Student: This site on a bacterial YCII-related domain-containing protein mixes nonpolar side chains with acidic, basic and neutral polar groups. How can a nanobody cover the greasy parts while giving the polar ones partners to replace water?

The target sequence is: MVHFMLEITYTVPLEQIEPIVAEHRAFLQTGYDQGLLLMAGPQNPRIGGIVIARAASLAAIQAFFANDPYQSANVAEYRFVEFNPVKHQPWLEEWVTGNVE

The starting nanobody is: QVQLQESGGGLVQPGSSLRLSCAASGFDFDNTILHWVRQAPGKGPEWVSSIGSITGTTNYATSVKGRFSISRDNPSKTLYLQMNSLRPEDSAVYYCAALPPSVSLSIEELLKYRGQGTQVTVSS

A model of the two together, with the target as the first chain:
Amino acid sequence: MVHFMLEITYTVPLEQIEPIVAEHRAFLQTGYDQGLLLMAGPQNPRIGGIVIARAASLAAIQAFFANDPYQSANVAEYRFVEFNPVKHQPWLEEWVTGNVE
Amino acid sequence: QVQLQESGGGLVQPGSSLRLSCAASGFDFDNTILHWVRQAPGKGPEWVSSIGSITGTTNYATSVKGRFSISRDNPSKTLYLQMNSLRPEDSAVYYCAALPPSVSLSIEELLKYRGQGTQVTVSS
């Protein structure tokens, strides 16, 4: 299992993002349902979003986010930062060491 | 200090082309998302186009899509807007804009971090 921090950066003004937010959040819910996502939220200031994720590989998480409405609408750029969560709260052990089905 | 200087505007006939330039300095141009906004007399500001810094993704307002093309040249720190098939409704002052990472990406903020503008007038 490989862990990622996704940096999503908007390439258009927020006024162009707002109509798509609901669809983007519904898409993210499918990632939570699949056990791929831990948490996500807008950056402050709101220049994009951050997502904490896991997958079998970089290719797997990229394939998942290829269906993101922000990607389909071409309104954001994505950076996938792989990291190893060697320190974490005890109650996150299953997330860190577990698998997705 | 951040500097943005637009040029290339003028008075042209409908159907003409113009290429706008924006010379930039005083910030991390290569890693900054860049924008064109315009404002006609008596109208609110209008976002025109943006170009990303990571993949170079381009975006356009519906009113200009297919006619305008945004590009950037990182070595020369210059942003461009190629405007083809110009219409009278494209007449406006055109501004380039670049936001610092400490502010939200909104049209209101873009107007605060812009150059002096260049006038484009399309009339017969």

Tutor: We can compare each candidate with the template, the best design so far. All structures and binding outcomes here are computational estimates, and none has been measured. Residues are numbered sequentially along each chain, without an antibody numbering scheme.

Student: Does the binder mutation I54R sacrifice binding strength?

Tutor: No, predicted strength improves greatly, and this becomes the template. The starting design has no reliable bound position. With arginine in this CDR2 position, one emerges: R54 lies against target E77 and R79, and its backbone hydrogen bonds to E77. A long, positive side chain may suit the acidic E77 better than isoleucine, despite the like charge of R79.

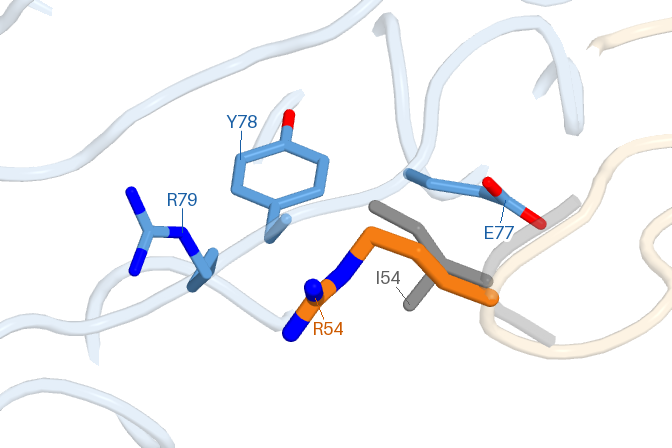
I54R near target E77, Y78 and R79, with the old side chain gray, the new one orange and target residues blue. Here and below, any dashes link polar atoms that lie close in one sampled model; the text goes by what most predictions agree on, which may be fewer bonds.

Student: How would S104R with L105Y change engagement with the target?

Tutor: The pair weakens predicted engagement. In CDR3, S104 hydrogen bonds to the backbone of target R46, whereas arginine touches target L14 and brings its positive charge near R46. Tyrosine at 105 keeps contact with target Y10 but trades V12 and P13 for I47 and a backbone bond to R46. Repulsion or altered packing could be responsible, and this candidate cannot separate them.

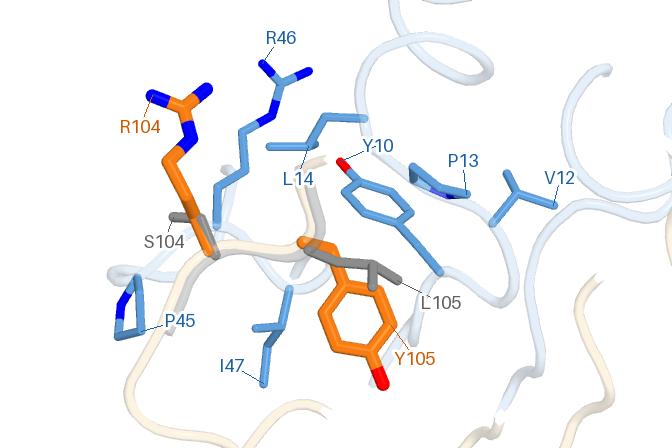
S104R and L105Y with target Y10, V12, P13, L14, R46 and I47.

Student: If I leave I107G out of the panel, do I miss a better binder?

Tutor: No, predicted binding declines sharply. I107 in CDR3 rests against target P13 and E15, with its backbone bonded to E15. With glycine, the binder cannot be placed confidently, perhaps because it loses packing and its loop becomes more flexible.

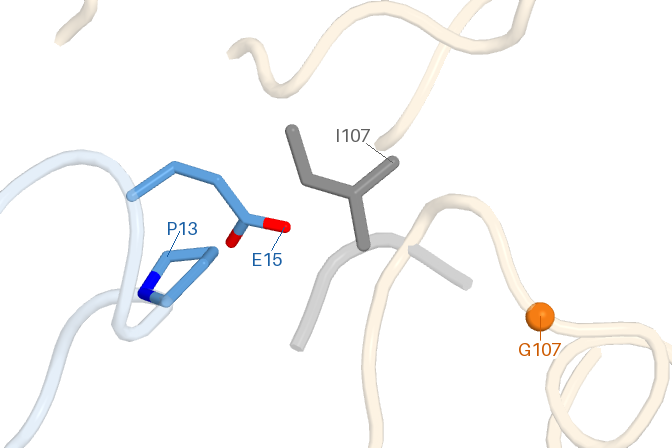
I107G laid onto the template's pose, beside target P13 and E15.

Student: Does I33G cost any binding strength?

Tutor: Yes, the predicted loss is large. I33 in CDR1 sits against target T11, and glycine leaves no dependable bound arrangement. Threonine has a methyl group that isoleucine can cover, so this contact may help seat the binder.

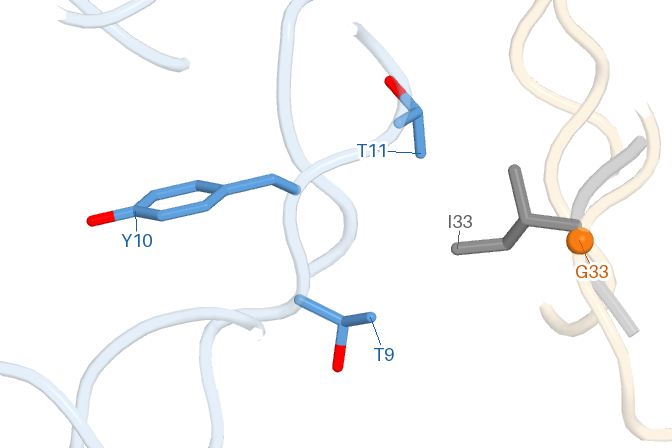
I33G beside target T9, Y10 and T11.

Student: What does L99G do to engagement?

Tutor: It weakens it in the model. Neither residue at this CDR3 position touches the target consistently, yet binder R54 loses its packing against target E77, and binder L105 against target Y10 and V12. The leucine may support the binding loops from within.

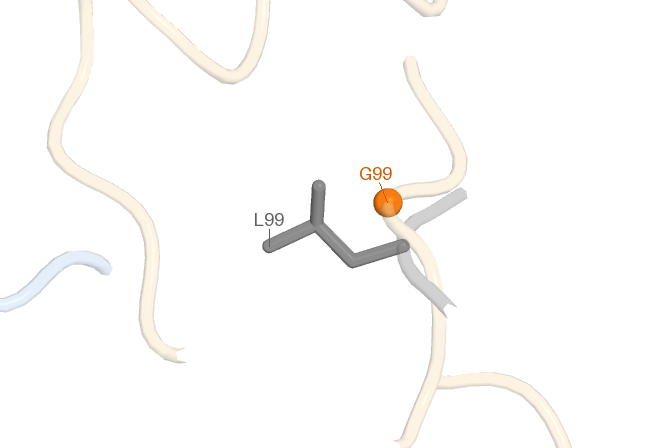
L99G, with no target residue close enough to be drawn.

Student: Would skipping T57H mean missing a better binder?

Tutor: No, binding is expected to decline. T57 in CDR2 touches target N74, and histidine keeps that contact while adding a hydrogen bond. However, the backbone of binder S53 loses its bond to target E77. The larger ring may disturb the loop by more than its new bond repays.

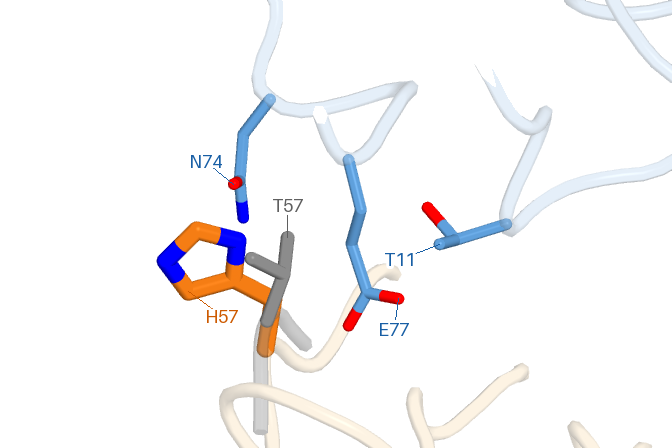
T57H with target T11, N74 and E77.

Student: Do N59M and I107W together sacrifice strength?

Tutor: Yes, predicted strength falls steeply, and the binder's placement becomes uncertain. In the template, N59 in CDR2 touches target V12 and hydrogen bonds to the backbone of A73 and N74, which methionine's side chain cannot do in the same way. Tryptophan may also be too bulky beside target P13 and E15. Either mutation, or both, could be at fault.

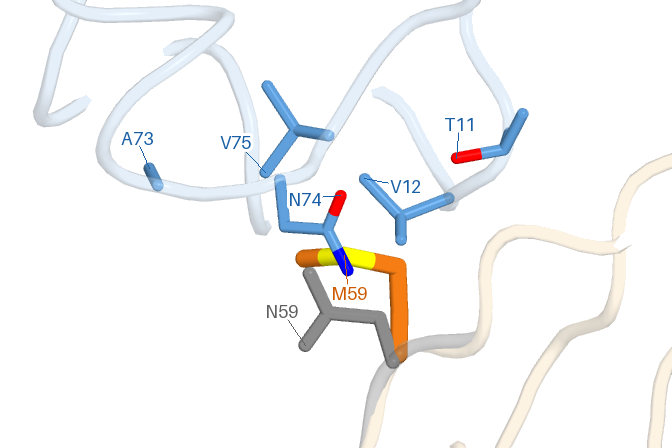
N59M laid onto the template's pose, near target T11, V12, A73, N74 and V75.

Student: How does L105I affect engagement?

Tutor: It greatly strengthens predicted engagement and joins I54R in the template. Both isomers contact target V12 and P13 and bond backbone to backbone with L14, but isoleucine lies against T11 instead of Y10. Branching closer to the backbone may fit this loop better. The gain comes even though binder I107 loosens its hold on target P13 and E15, and binder T58 loses a backbone bond to target N74.

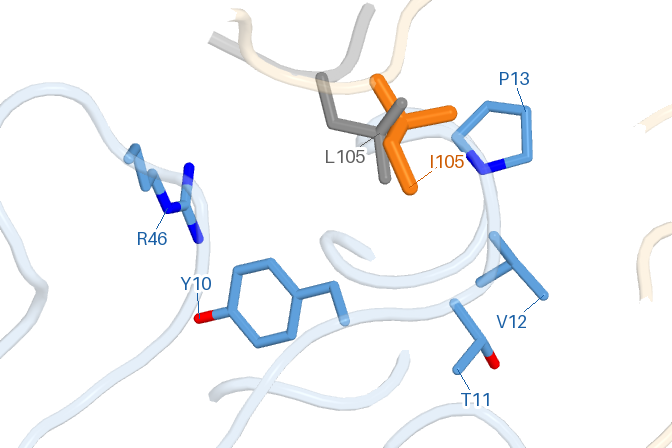
L105I among target Y10, T11, V12, P13 and R46.

Student: If I pass over T55N, do I lose a better binder?

Tutor: No, it is predicted to bind about the same, so the template stays. T55 in CDR2 bonds to target E77 through both backbone and side chain. Asparagine keeps only the backbone bond, but binder T57 picks up hydrogen bonds and packing with E77, which may compensate.

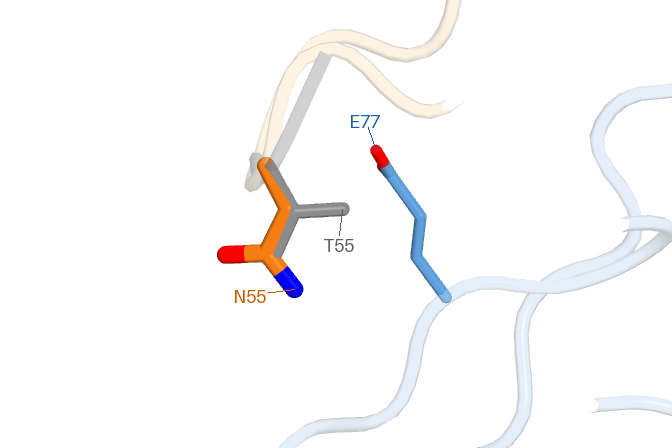
T55N beside target E77.

Student: Does I107H give up binding strength?

Tutor: Yes, computed strength drops. In this template I107 only grazes target P13 and E15, while histidine rests against E15 and hydrogen bonds to it. Those contacts do not explain the loss, though taking a polar ring out of water can cost more than a bond returns.

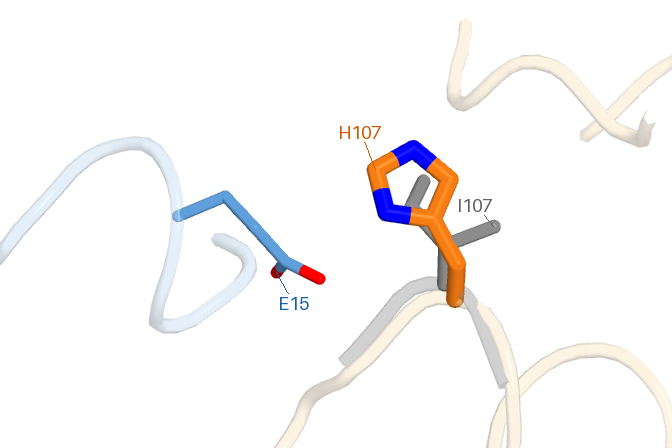
I107H beside target E15.

Student: How would I105Y alter engagement?

Tutor: It weakens modelled engagement severely. Tyrosine keeps the backbone bond to target L14 and adds one to R46, but leaves T11, V12 and P13 for Y10 and I47. Binder I107 regains contacts, while binder G56 and N59 lose bonds to target E77 and A73, respectively. The ring probably cannot fit where isoleucine sits, and accommodating it may disturb CDR2.

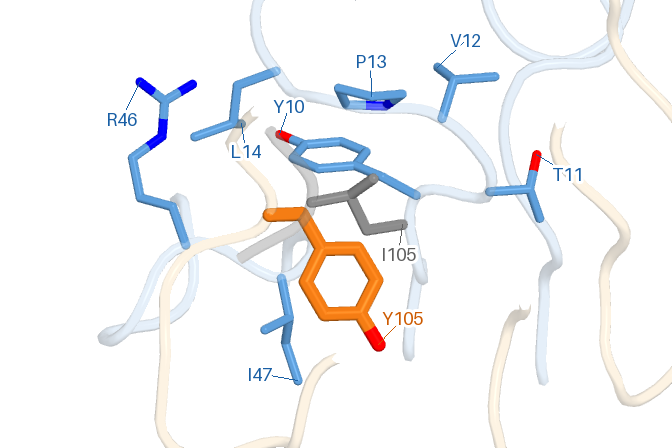
I105Y with target Y10 through L14, R46 and I47.

Student: Would dropping the pair S102Q and S106Y mean missing a better binder?

Tutor: Yes, keep it: predicted binding improves, and both CDR3 mutations enter the template. Position 102 only brushes target P45 and I47 with either residue. S106 hardly reaches target P13 and E15, whereas tyrosine settles against L14. Binder S50 also gains contact with target V12, and binder I107 recovers its P13 contact and backbone bond to E15. An aromatic ring covering leucine is a plausible benefit, but neither mutation is tested alone.

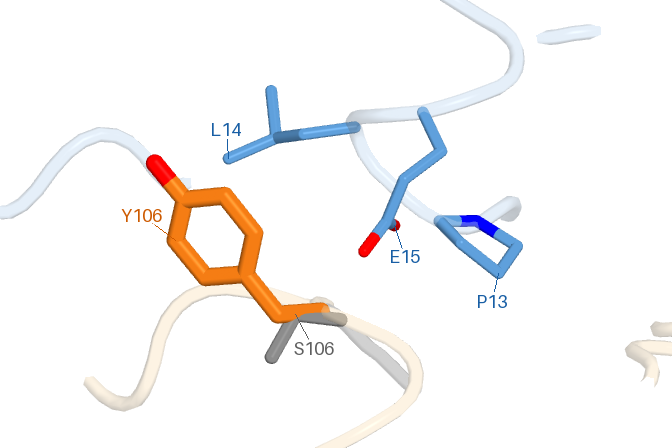
S106Y near target P13, L14 and E15.

Student: Is any strength sacrificed with S53Y?

Tutor: No, predicted strength is roughly preserved, and the template keeps serine. Either residue bonds to target E77 through its backbone, which may be why this CDR2 position tolerates the swap. Binder T57 gains contact with E77 without an evident benefit.

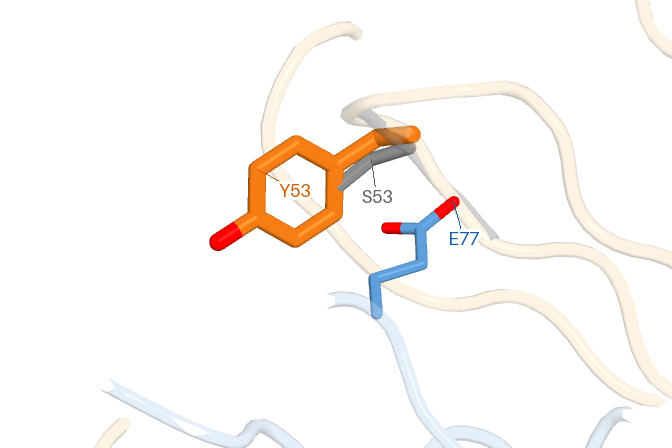
S53Y beside target E77.

Student: What happens to engagement with S50L?

Tutor: It is predicted to weaken greatly. S50 in CDR2 hydrogen bonds to the backbone of target T11 and touches V12. Leucine contacts T11 without that bond, and the binder shifts. New interactions appear, including a salt bridge from binder R54 to target E7, but binder I33, W47 and S53 lose contacts with target T11, Q16 and E77, respectively. This spot seems to need something small and polar.

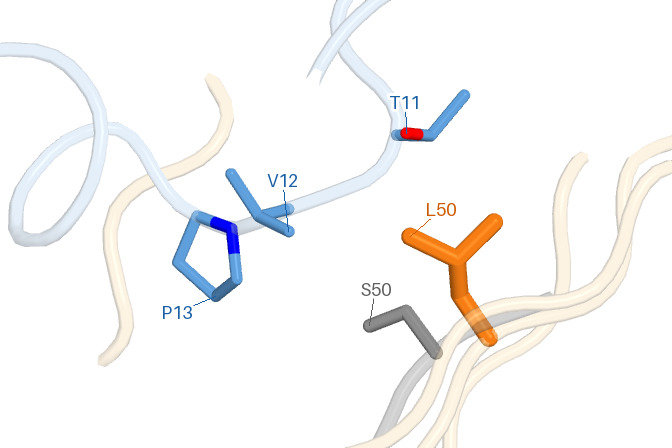
S50L with target T11, V12 and P13.

Student: If I omit I105L, am I overlooking a better binder?

Tutor: No, returning to leucine sharply lowers predicted binding. It keeps target V12, P13 and the L14 backbone bond but loses T11. A new backbone bond to target R46, which binder S104 now also rests against, does not make up for the change. This again suggests that the position of the branch matters.

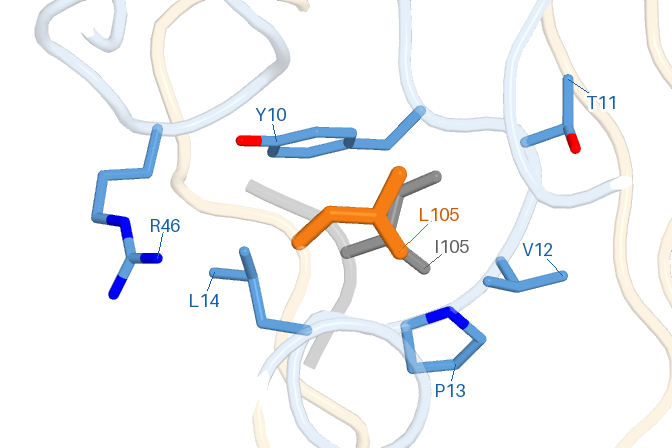
I105L with target Y10 through L14 and R46.

Student: Does I105G sacrifice strength?

Tutor: Yes, predicted strength declines. Glycine retains the backbone bond to target L14 but gives up the packing against T11, V12 and P13. Binder S104 gains contact with target R46, and binder Y106 touches target E15 and hydrogen bonds to E18. These may cushion the loss, since packing at 105 alone cannot explain why glycine suffers less than leucine.

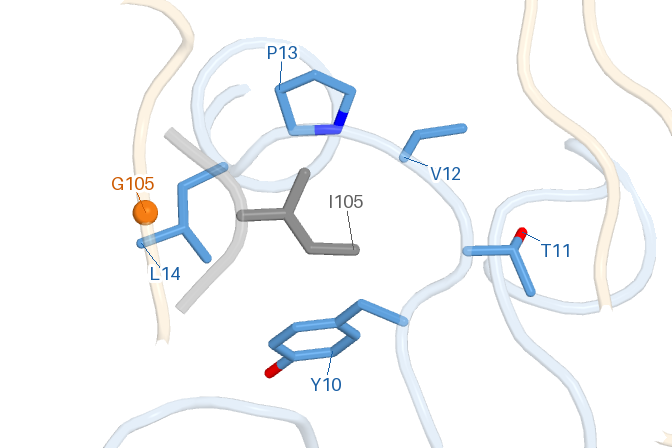
I105G beside target Y10, T11, V12, P13 and L14.

Student: Which design comes out best overall?

Tutor: The one carrying I54R, S102Q, L105I and S106Y. It has a confidently modelled interface and is predicted to bind far better than the start.

Its sequence is: QVQLQESGGGLVQPGSSLRLSCAASGFDFDNTILHWVRQAPGKGPEWVSSIGSRTGTTNYATSVKGRFSISRDNPSKTLYLQMNSLRPEDSAVYYCAALPPQVSIYIEELLKYRGQGTQVTVSS

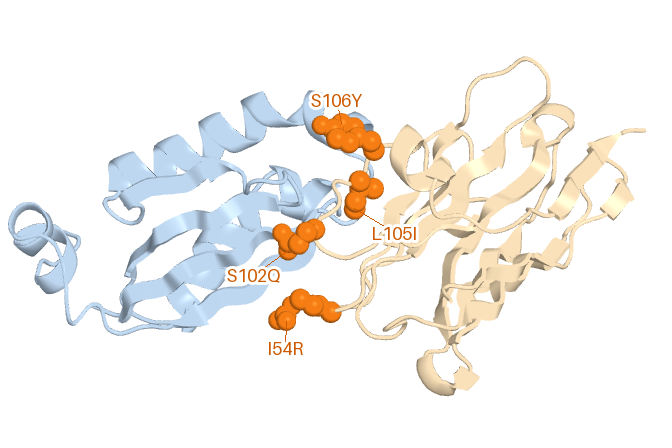
The whole final complex, with the target pale blue, the binder pale orange and side chains that differ from the start as orange spheres.

Student: So what does this target want from a binder?

Tutor: The predictions favor closely fitted, largely nonpolar cover for the target stretch from T11 to Q16. The binder supplies isoleucines at 33, 105 and 107, along with framework W47 and with Y106, whose benefit is seen only alongside Q102. They also favor polar partners for the target's backbone: a small serine at 50 for T11, and probably asparagine at 59 for A73 and N74 and serine at 104 for R46. Target E77 is held by the backbone of binder residues 53 to 56, with arginine preferred over isoleucine at 54 and some latitude at 53 and 55.

The predictions argue against glycine at binder positions 33, 99, 105 and 107, leucine at 50, leucine or tyrosine at 105, and histidine at 57 or 107. Here, an added hydrogen bond or salt bridge appears to matter less than side chains shaped to preserve the surrounding fit.